# Editing a nanobody against a DUF1330 protein

The target is a DUF1330 domain-containing protein from a Gemmatimonadota bacterium.

Target sequence: MAVYKMIRIRVHDRDRCATYTRAASAALARHGGELLYQNERDAATRILVVRFPDAASSWAHQGDPEVQQALSTARGSFTRDIVALEGGP

Starting nanobody, numbered sequentially along the chain: EVQLVESGGGLVQAGGSLRLFCAASGFTFRNFTVAWLRQAPGKRREWVALIFGDGETAYADSVKDRFTISRDNAKNTVSLQMNSLKPEDTAIYFCARFRHDTTILWGQGTQVTVSS

Here is the predicted structure of the unmutated complex.
């Protein structure tokens, strides 16, 4: 059952936030994730929609060591709001 | 009791337009994110569009520039204007309301059929 993650990022430090988003995006392929939408890269509020083949893949991406390290390094450079939608009935 | 009710589906010829509505009952849409998803026969449910509580929107590539999602907090509704419809847009369309701190609420769906 596919999982869609809808991610909103309010950017406080563009360079440090970009480092995080690059690492998170690079990890998508490792976990079967597909980027379906992103707004302009320099927007103060970034919006991304990604699709994973299942919940386990989404969770593995979230727990990816490189993603977690990048998130830790970028602390304070952005805030984010993530909602996951499972494929429904 | 809290629920979502979709409406506005129907049969339309290719190139035509439809407007879907997602109406909230038992709660207000203010500050919730709302998405439209669709499911064609034999296919997985796929994301179509979303609108955040502050009005920012996002669209799947397959519907970009043809569909417009909007919200009307005074009427407690979210709508999906669908223009330039194609047979591949034929599906059951579902709305979902969510926020990171709440349980996802799904509607029952409304059928859209686009004939050539």
């Amino acid at each position: 059952m596919a999982v869609y993650k809808m991610i909103r990022i309010r950017v406080h430090d563009r360079d440090r936030c970009a480092t995080y988003t690059r690492a998170a995006s690079a990890a998508l392929a490792r976990h079967g994730g597909e980027l379906l939408y992103q707004n302009e890269r320099d927007a103060a509020t970034r919006i991304l929609v990604v699709r994973f083949p299942d919940a386990a893949s989404s969770w593995a991406h979230q727990g990816d060591p490189e993603v977690q390290q990048a998130l830790s390094t970028a602390r304070g450079s952005f805030t984010r709001d993530i909602v996951a939608l499972e494929g429904g009935p | 009791e809290v629920q979502l009710v979709e409406s506005g589906g129907g049969l339309v010829q290719a190139g035509g337009s439809l407007r879907l509505f997602c109406a909230a009952s038992g709660f207000t849409f203010r500050n919730f994110t709302v998405a439209w998803l669709r499911q064609a026969p034999g296919k997985r449910r796929e994301w179509v569009a979303l609108i955040f509580g502050d009005g920012e929107t996002a669209y799947a590539d397959s519907v970009k520039d043809r569909f417009t999602i909007s919200r009307d907090n005074a009427k407690n509704t979210v709508s999906l204007q669908m223009n330039s419809l194609k047979p591949e847009d034929t599906a059951i369309y579902f709305c979902a309301r969510f926020r990171h701190d709440t349980t996802i609420l799904w509607g029952q769906g409304t059928q859209v059929t686009v004939s050539s």

Every structure and binding outcome here comes from computation rather than experiment.

## 1. E56Y/A58Y

If E56Y/A58Y is made, the binder is predicted to bind far worse than the starting design, our first reference. In CDR2, E56 originally rests against target I47 and A58 against target Y37. With both tyrosines, no reliable binding arrangement emerges. Two large rings may be too much for this patch.

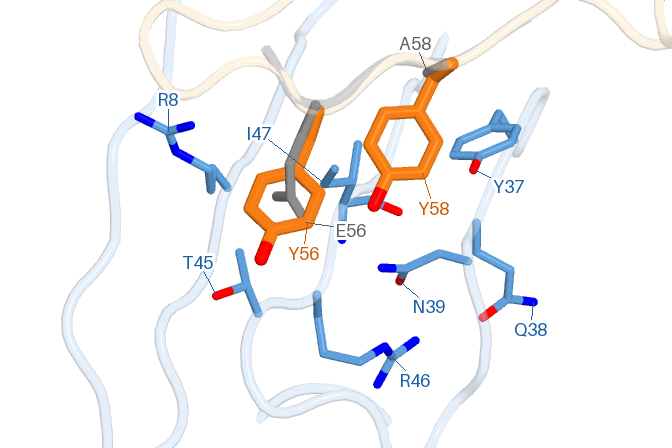
E56Y/A58Y overlaid on the earlier pose near target Y37 and I47, with old side chains gray, new ones orange and target residues blue. Here and below, any dashes link polar atoms that lie close in one sampled model; only those that persist from model to model count as bonds in the text.

## 2. D101N/I104V

All told, the D101N/I104V variant is predicted to bind more strongly. CDR3 position 101 makes no lasting contact either way, and V104 keeps isoleucine's contact with target L85. In the framework, F94 now meets target P89, while W106 lies against target G87 and hydrogen-bonds to the E86 backbone. The smaller valine may let the target's tail settle closer, though neither edit is tested alone. This becomes the reference.

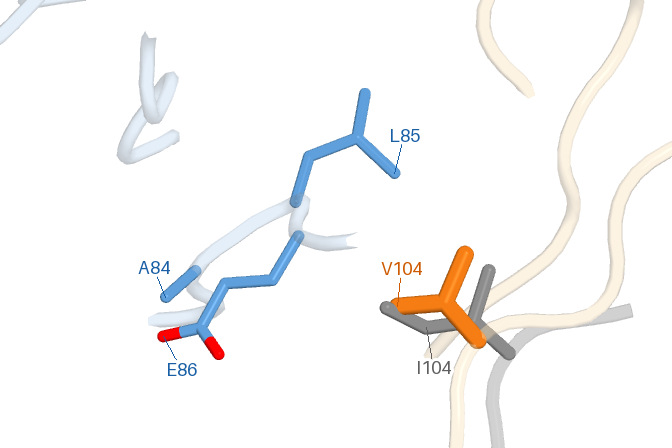
I104V beside target A84, L85 and E86.

## 3. F52W/T102G

The F52W/T102G variant's predicted engagement with the target fades. F52 lies against target R8 and I47, whereas tryptophan leaves I47 and reaches I7, R8, D81 and V83. Position 102 stays out of contact. Binder R44 and E56 gain salt bridges to target E34 and R10, but framework W47 loses target L36. The bigger ring may unsettle the fit, or glycine may loosen CDR3.

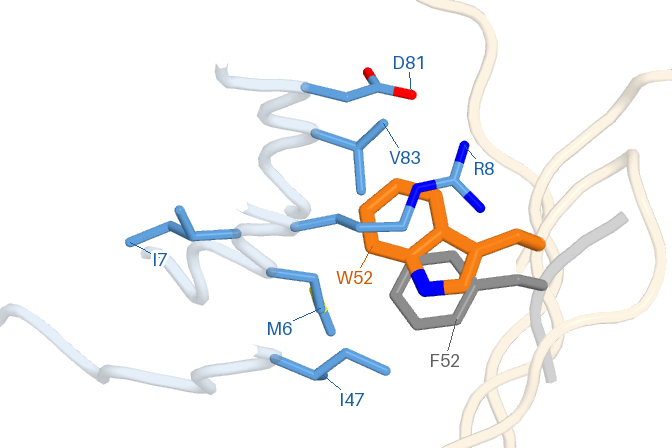
F52W among target I7, R8, I47, D81 and V83.

## 4. R99L/H100V

With R99L/H100V engineered in, the target is expected to find a looser partner. CDR3 position 99 only grazes target V83 before and after, and V100 loses histidine's faint contact with target D81. Binder W47 leaves target L36, and W106 loses its bond to the target's E86 backbone. The added hydrophobic groups seem to find little to grip.

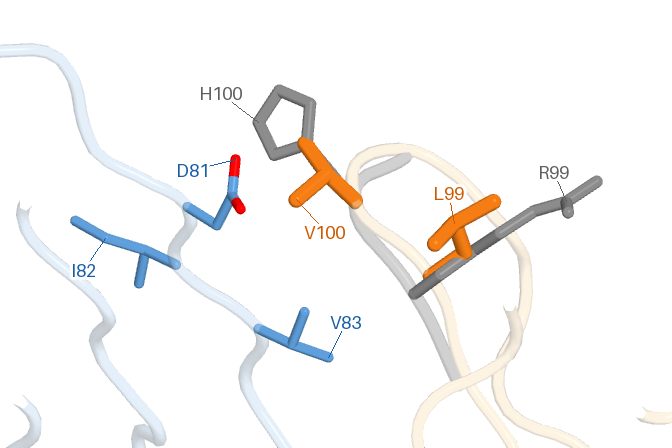
R99L/H100V beside target D81, I82 and V83.

## 5. E56T/H100S

If I had to sum up the prediction for E56T/H100S in a word, it'd be neutral. T56 keeps target I47 but gives up the salt bridge that E56 makes to target R8 in the reference. S100 turns histidine's glancing contacts into hydrogen bonds with target D81 and the I82 backbone. These changes may cancel, or each may matter little.

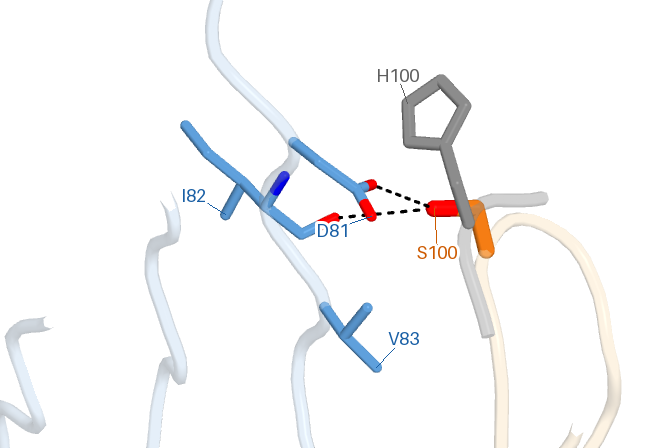
H100S beside target D81, I82 and V83.

## 6. E56T/Y59L

Swapped into the reference, E56T/Y59L leaves predicted binding about the same. T56 again keeps target I47 and drops the R8 bridge, while CDR2 position 59 just brushes target Y37 with either side chain. No new hydrogen bonds compensate this time, suggesting that this particular salt bridge is dispensable.

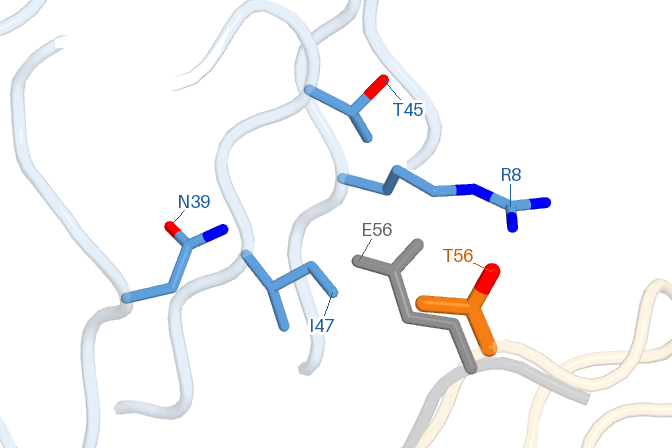
E56T near target R8, T45 and I47.

## 7. L50P/Y59W

If L50P/Y59W is made, modelled binding is much worse. In the reference, L50 sits against target M6 and Y59 skims target Y37, but the variant cannot be placed with confidence. Proline removes a backbone hydrogen-bond donor and could distort the strand entering CDR2. The bulky tryptophan may also contribute.

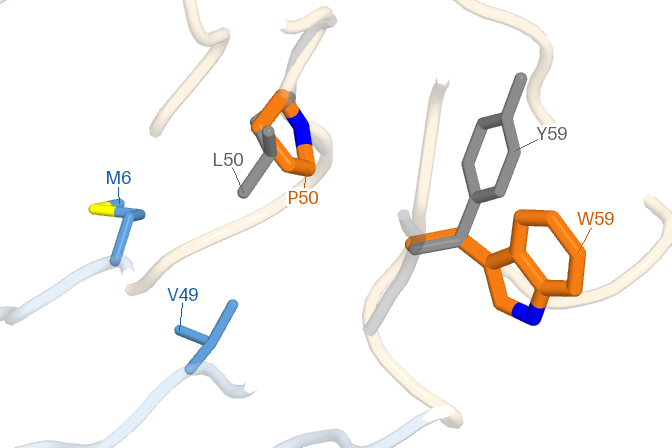
L50P/Y59W overlaid on the earlier pose near target M6 and V49.

## 8. E56I/V104T

All told, the E56I/V104T variant is computed to bind about as well as the reference. I56 trades the salt bridge for light contact with target R8 and I47. Threonine, similar in shape to valine, keeps target L85 and adds a hydrogen bond to the E86 backbone. Binder F98 also gains target A84, yet the pair brings no net benefit.

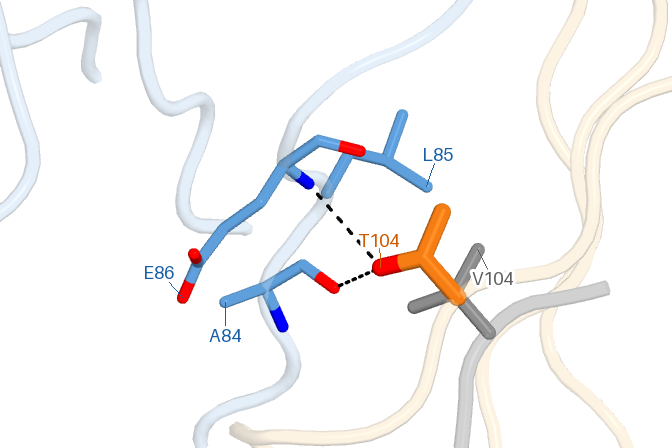
V104T beside target A84, L85 and E86.

## 9. D54F/A96T

The D54F/A96T variant's engagement with the target weakens in the model. F54 still touches target R8 but cannot pair with its charge as aspartate does. In CDR3, T96 presses closer to target L85 than alanine, while W106 loses its bond to the target's E86 backbone. Either lost polar interaction could explain the decline.

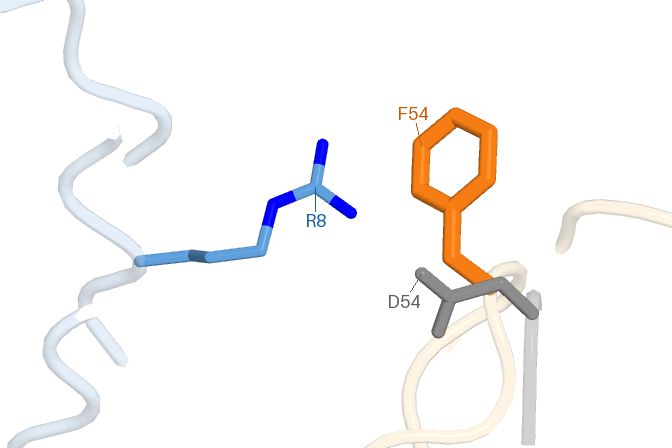
D54F beside target R8.

## 10. A35N/R99S

With A35N/R99S, the target is predicted to find a much looser partner. A35 in CDR1 lightly touches target M6 and L85, whereas asparagine pushes a polar amide against the greasy M6, plausibly a poor match. S99 loses arginine's slight contact with target V83. The hold on the target's tail also slips, as binder R45, F94 and W106 lose interactions with G87, P89 and E86, respectively.

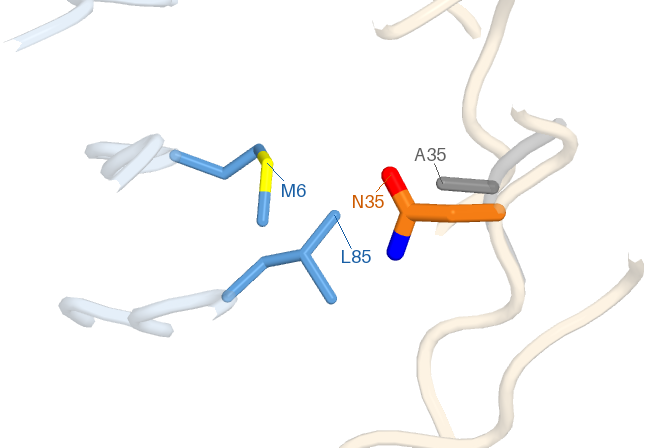
A35N near target M6 and L85.

## 11. E56I/T103S

In a word, the prediction for E56I/T103S is better. I56 again gives up the salt bridge and only brushes target R8 and I47, while CDR3 position 103 has no stable contact before or after. The contacts do not explain the gain, and E56I was neutral alongside V104T. Both edits carry forward into the new reference.

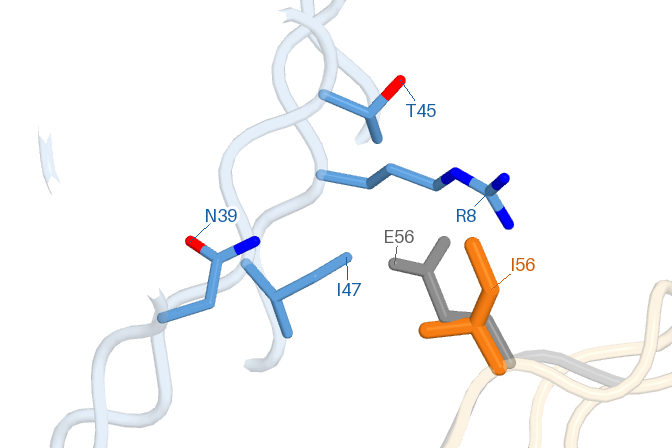
E56I near target R8, T45 and I47.

## 12. R30S/H100W

Swapped into the reference, R30S/H100W impairs predicted binding. CDR1 position 30 stays off the interface. H100 now rests on target D81, while tryptophan spreads across M6, I7, R8, D81, I82 and V83. However, binder W47 loses target M6, and both F52 and D54 lose target R8. The new ring appears to displace established interactions.

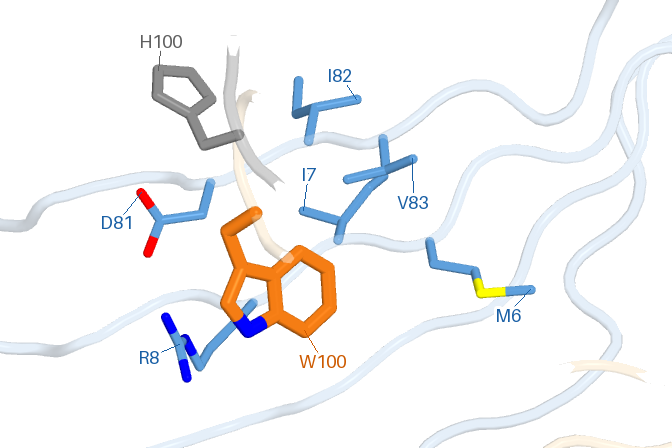
H100W among target M6, I7, R8, D81, I82 and V83.

## 13. F29L/H100W

If F29L/H100W is made, the binder is expected to bind worse. Position 29 in CDR1 has no lasting contact either way, and W100 covers the same broad patch. Binder L37 and W106 gain target L85, and I56 gains target R41, but F52 again loses target R8. The rings at 52 and 100 may compete for space.

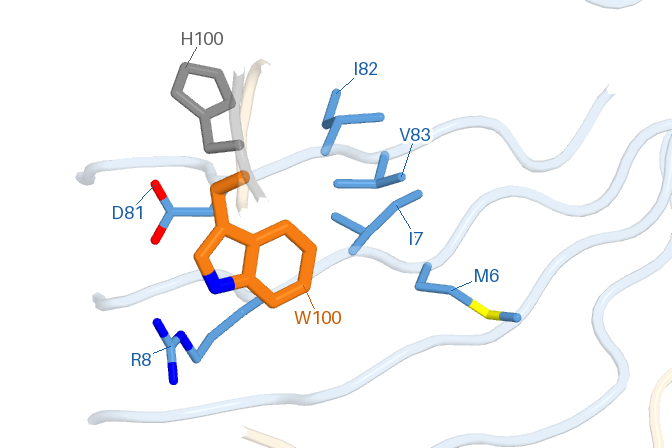
H100W near target M6, R8, D81 and V83.

## 14. F52T/H100W

All told, F52T/H100W makes little difference to predicted binding. The small T52 keeps target I47 and leaves R8, while W100 extends from D81 to patches including both R8 and I47. Binder D54 loses its salt bridge, and L37 moves from target Y4 to L85. Shrinking position 52 may make room for tryptophan, but only enough to break even.

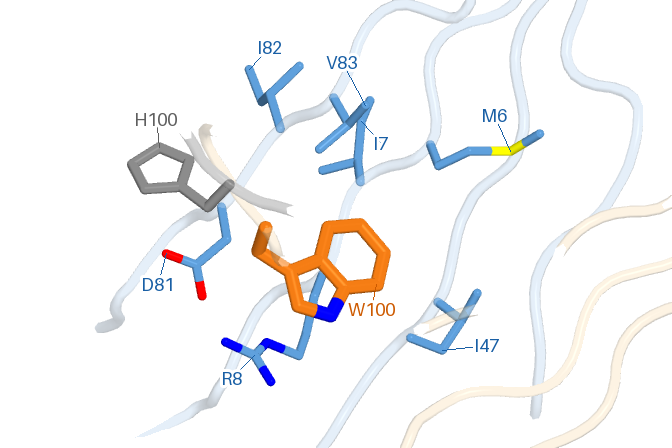
H100W among target M6, R8, I47, D81 and I82.

## 15. A58W/F98Y

The A58W/F98Y variant's computed engagement with the target drops sharply. W58 reaches beyond target Y37 to M6 and V49. Y98 keeps target V83 and L85 but exchanges M6 for A84. The whole binder shifts: L37 loses target Y4, and W47 loses target L36 and its backbone bond to Y4. As in candidate 1, bulk at 58 is a suspect, though the hydroxyl at 98 could also disturb a hydrophobic site.

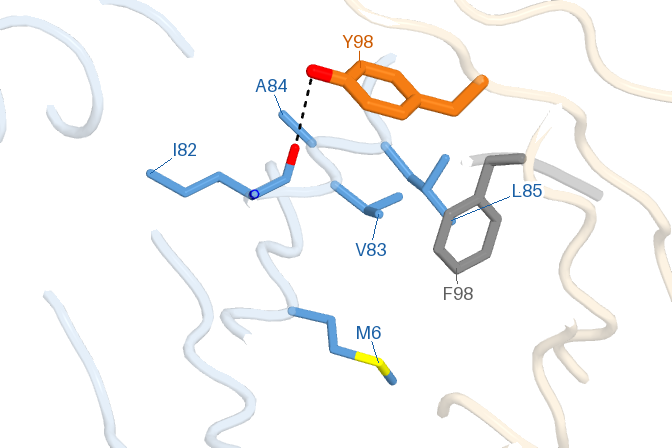
F98Y near target M6, V83, A84 and L85.

## 16. D54N/H100T

With D54N/H100T, the target is expected to find a looser partner. Neutral N54 only grazes target R8, and T100 swaps histidine's firmer contact with target D81 for faint ones along D81 to V83. Asparagine keeps aspartate's shape, so together with candidate 9 this suggests that the charge at 54 matters, although neither test isolates it.

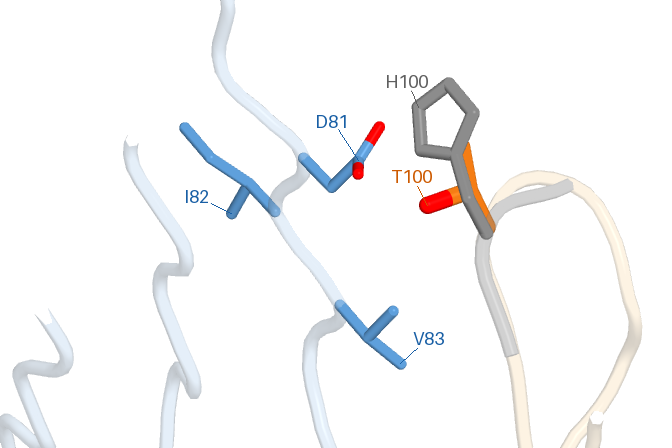
H100T beside target D81, I82 and V83.

## 17. H100W/V104P

My one-word summary of the prediction for H100W/V104P is worse. W100 again expands from target D81 across the neighboring strands. P104 keeps valine's contact with target L85, which binder L37 also gains. The contacts don't explain the decline, though crowding near F52 or a proline-constrained CDR3 might.

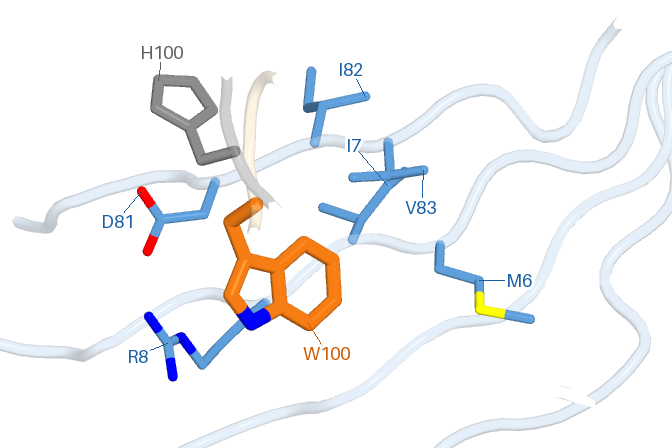
H100W beside target I7, R8, D81 and I82.

## 18. T33N/G53D

Swapped into the reference, T33N/G53D boosts predicted binding. Neither original residue holds a stable contact. Now N33 in CDR1 brushes target R8, and D53 in CDR2 forms a salt bridge with it alongside D54. Binder I56 gains target T45 and W106 gains target L85, although W47 loses its backbone bond to target Y4. The added charge pairing is a plausible cause, but the edits are only tested together. Both are kept.

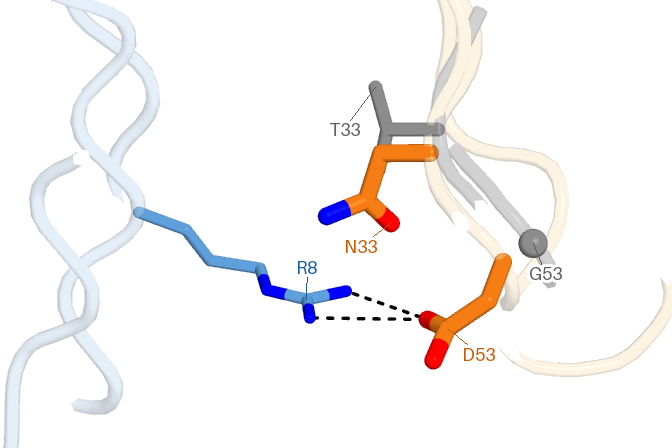
T33N/G53D beside target R8.

## What this target wants

The best design is candidate 18, which carries T33N/G53D/E56I/D101N/T103S/I104V. It has a confidently modelled interface and is predicted to bind far better than the start.

Final sequence: EVQLVESGGGLVQAGGSLRLFCAASGFTFRNFNVAWLRQAPGKRREWVALIFDDGITAYADSVKDRFTISRDNAKNTVSLQMNSLKPEDTAIYFCARFRHNTSVLWGQGTQVTVSS

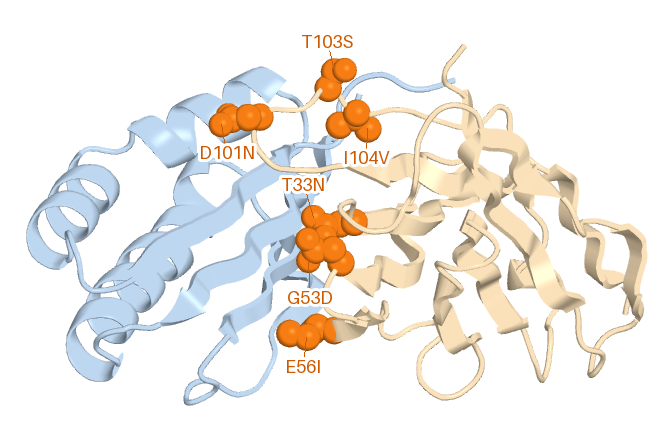
The final complex, with the target pale blue, the binder pale orange and side chains that differ from the start as orange spheres.

The predictions favor hydrophobic cover over the target's strands. Binder W47 spans target Y4, M6, L36, Y37 and V49, with L37 also on Y4. F98 covers target M6, V83 and L85, and the small A58 fits against target Y37.

Around target R8, they favor aspartates at binder positions 53 and 54, with F52 lying against R8 and I47. Position 56 needs no charge, and isoleucine there meets target T45 and I47.

The target's tail, L85 to P89, is held by a compact V104 and by framework residues F94, W106 and R45, the last two bonding to its backbone.

Because the edits come in pairs, the cautions are inferences. The predictions disfavor large rings at 58, proline at 50, a polar amide at 35, loss of the charge at 54, and tryptophan at 100 while F52 remains. Extra contacts are no guarantee of better predicted binding, especially when they displace existing ones.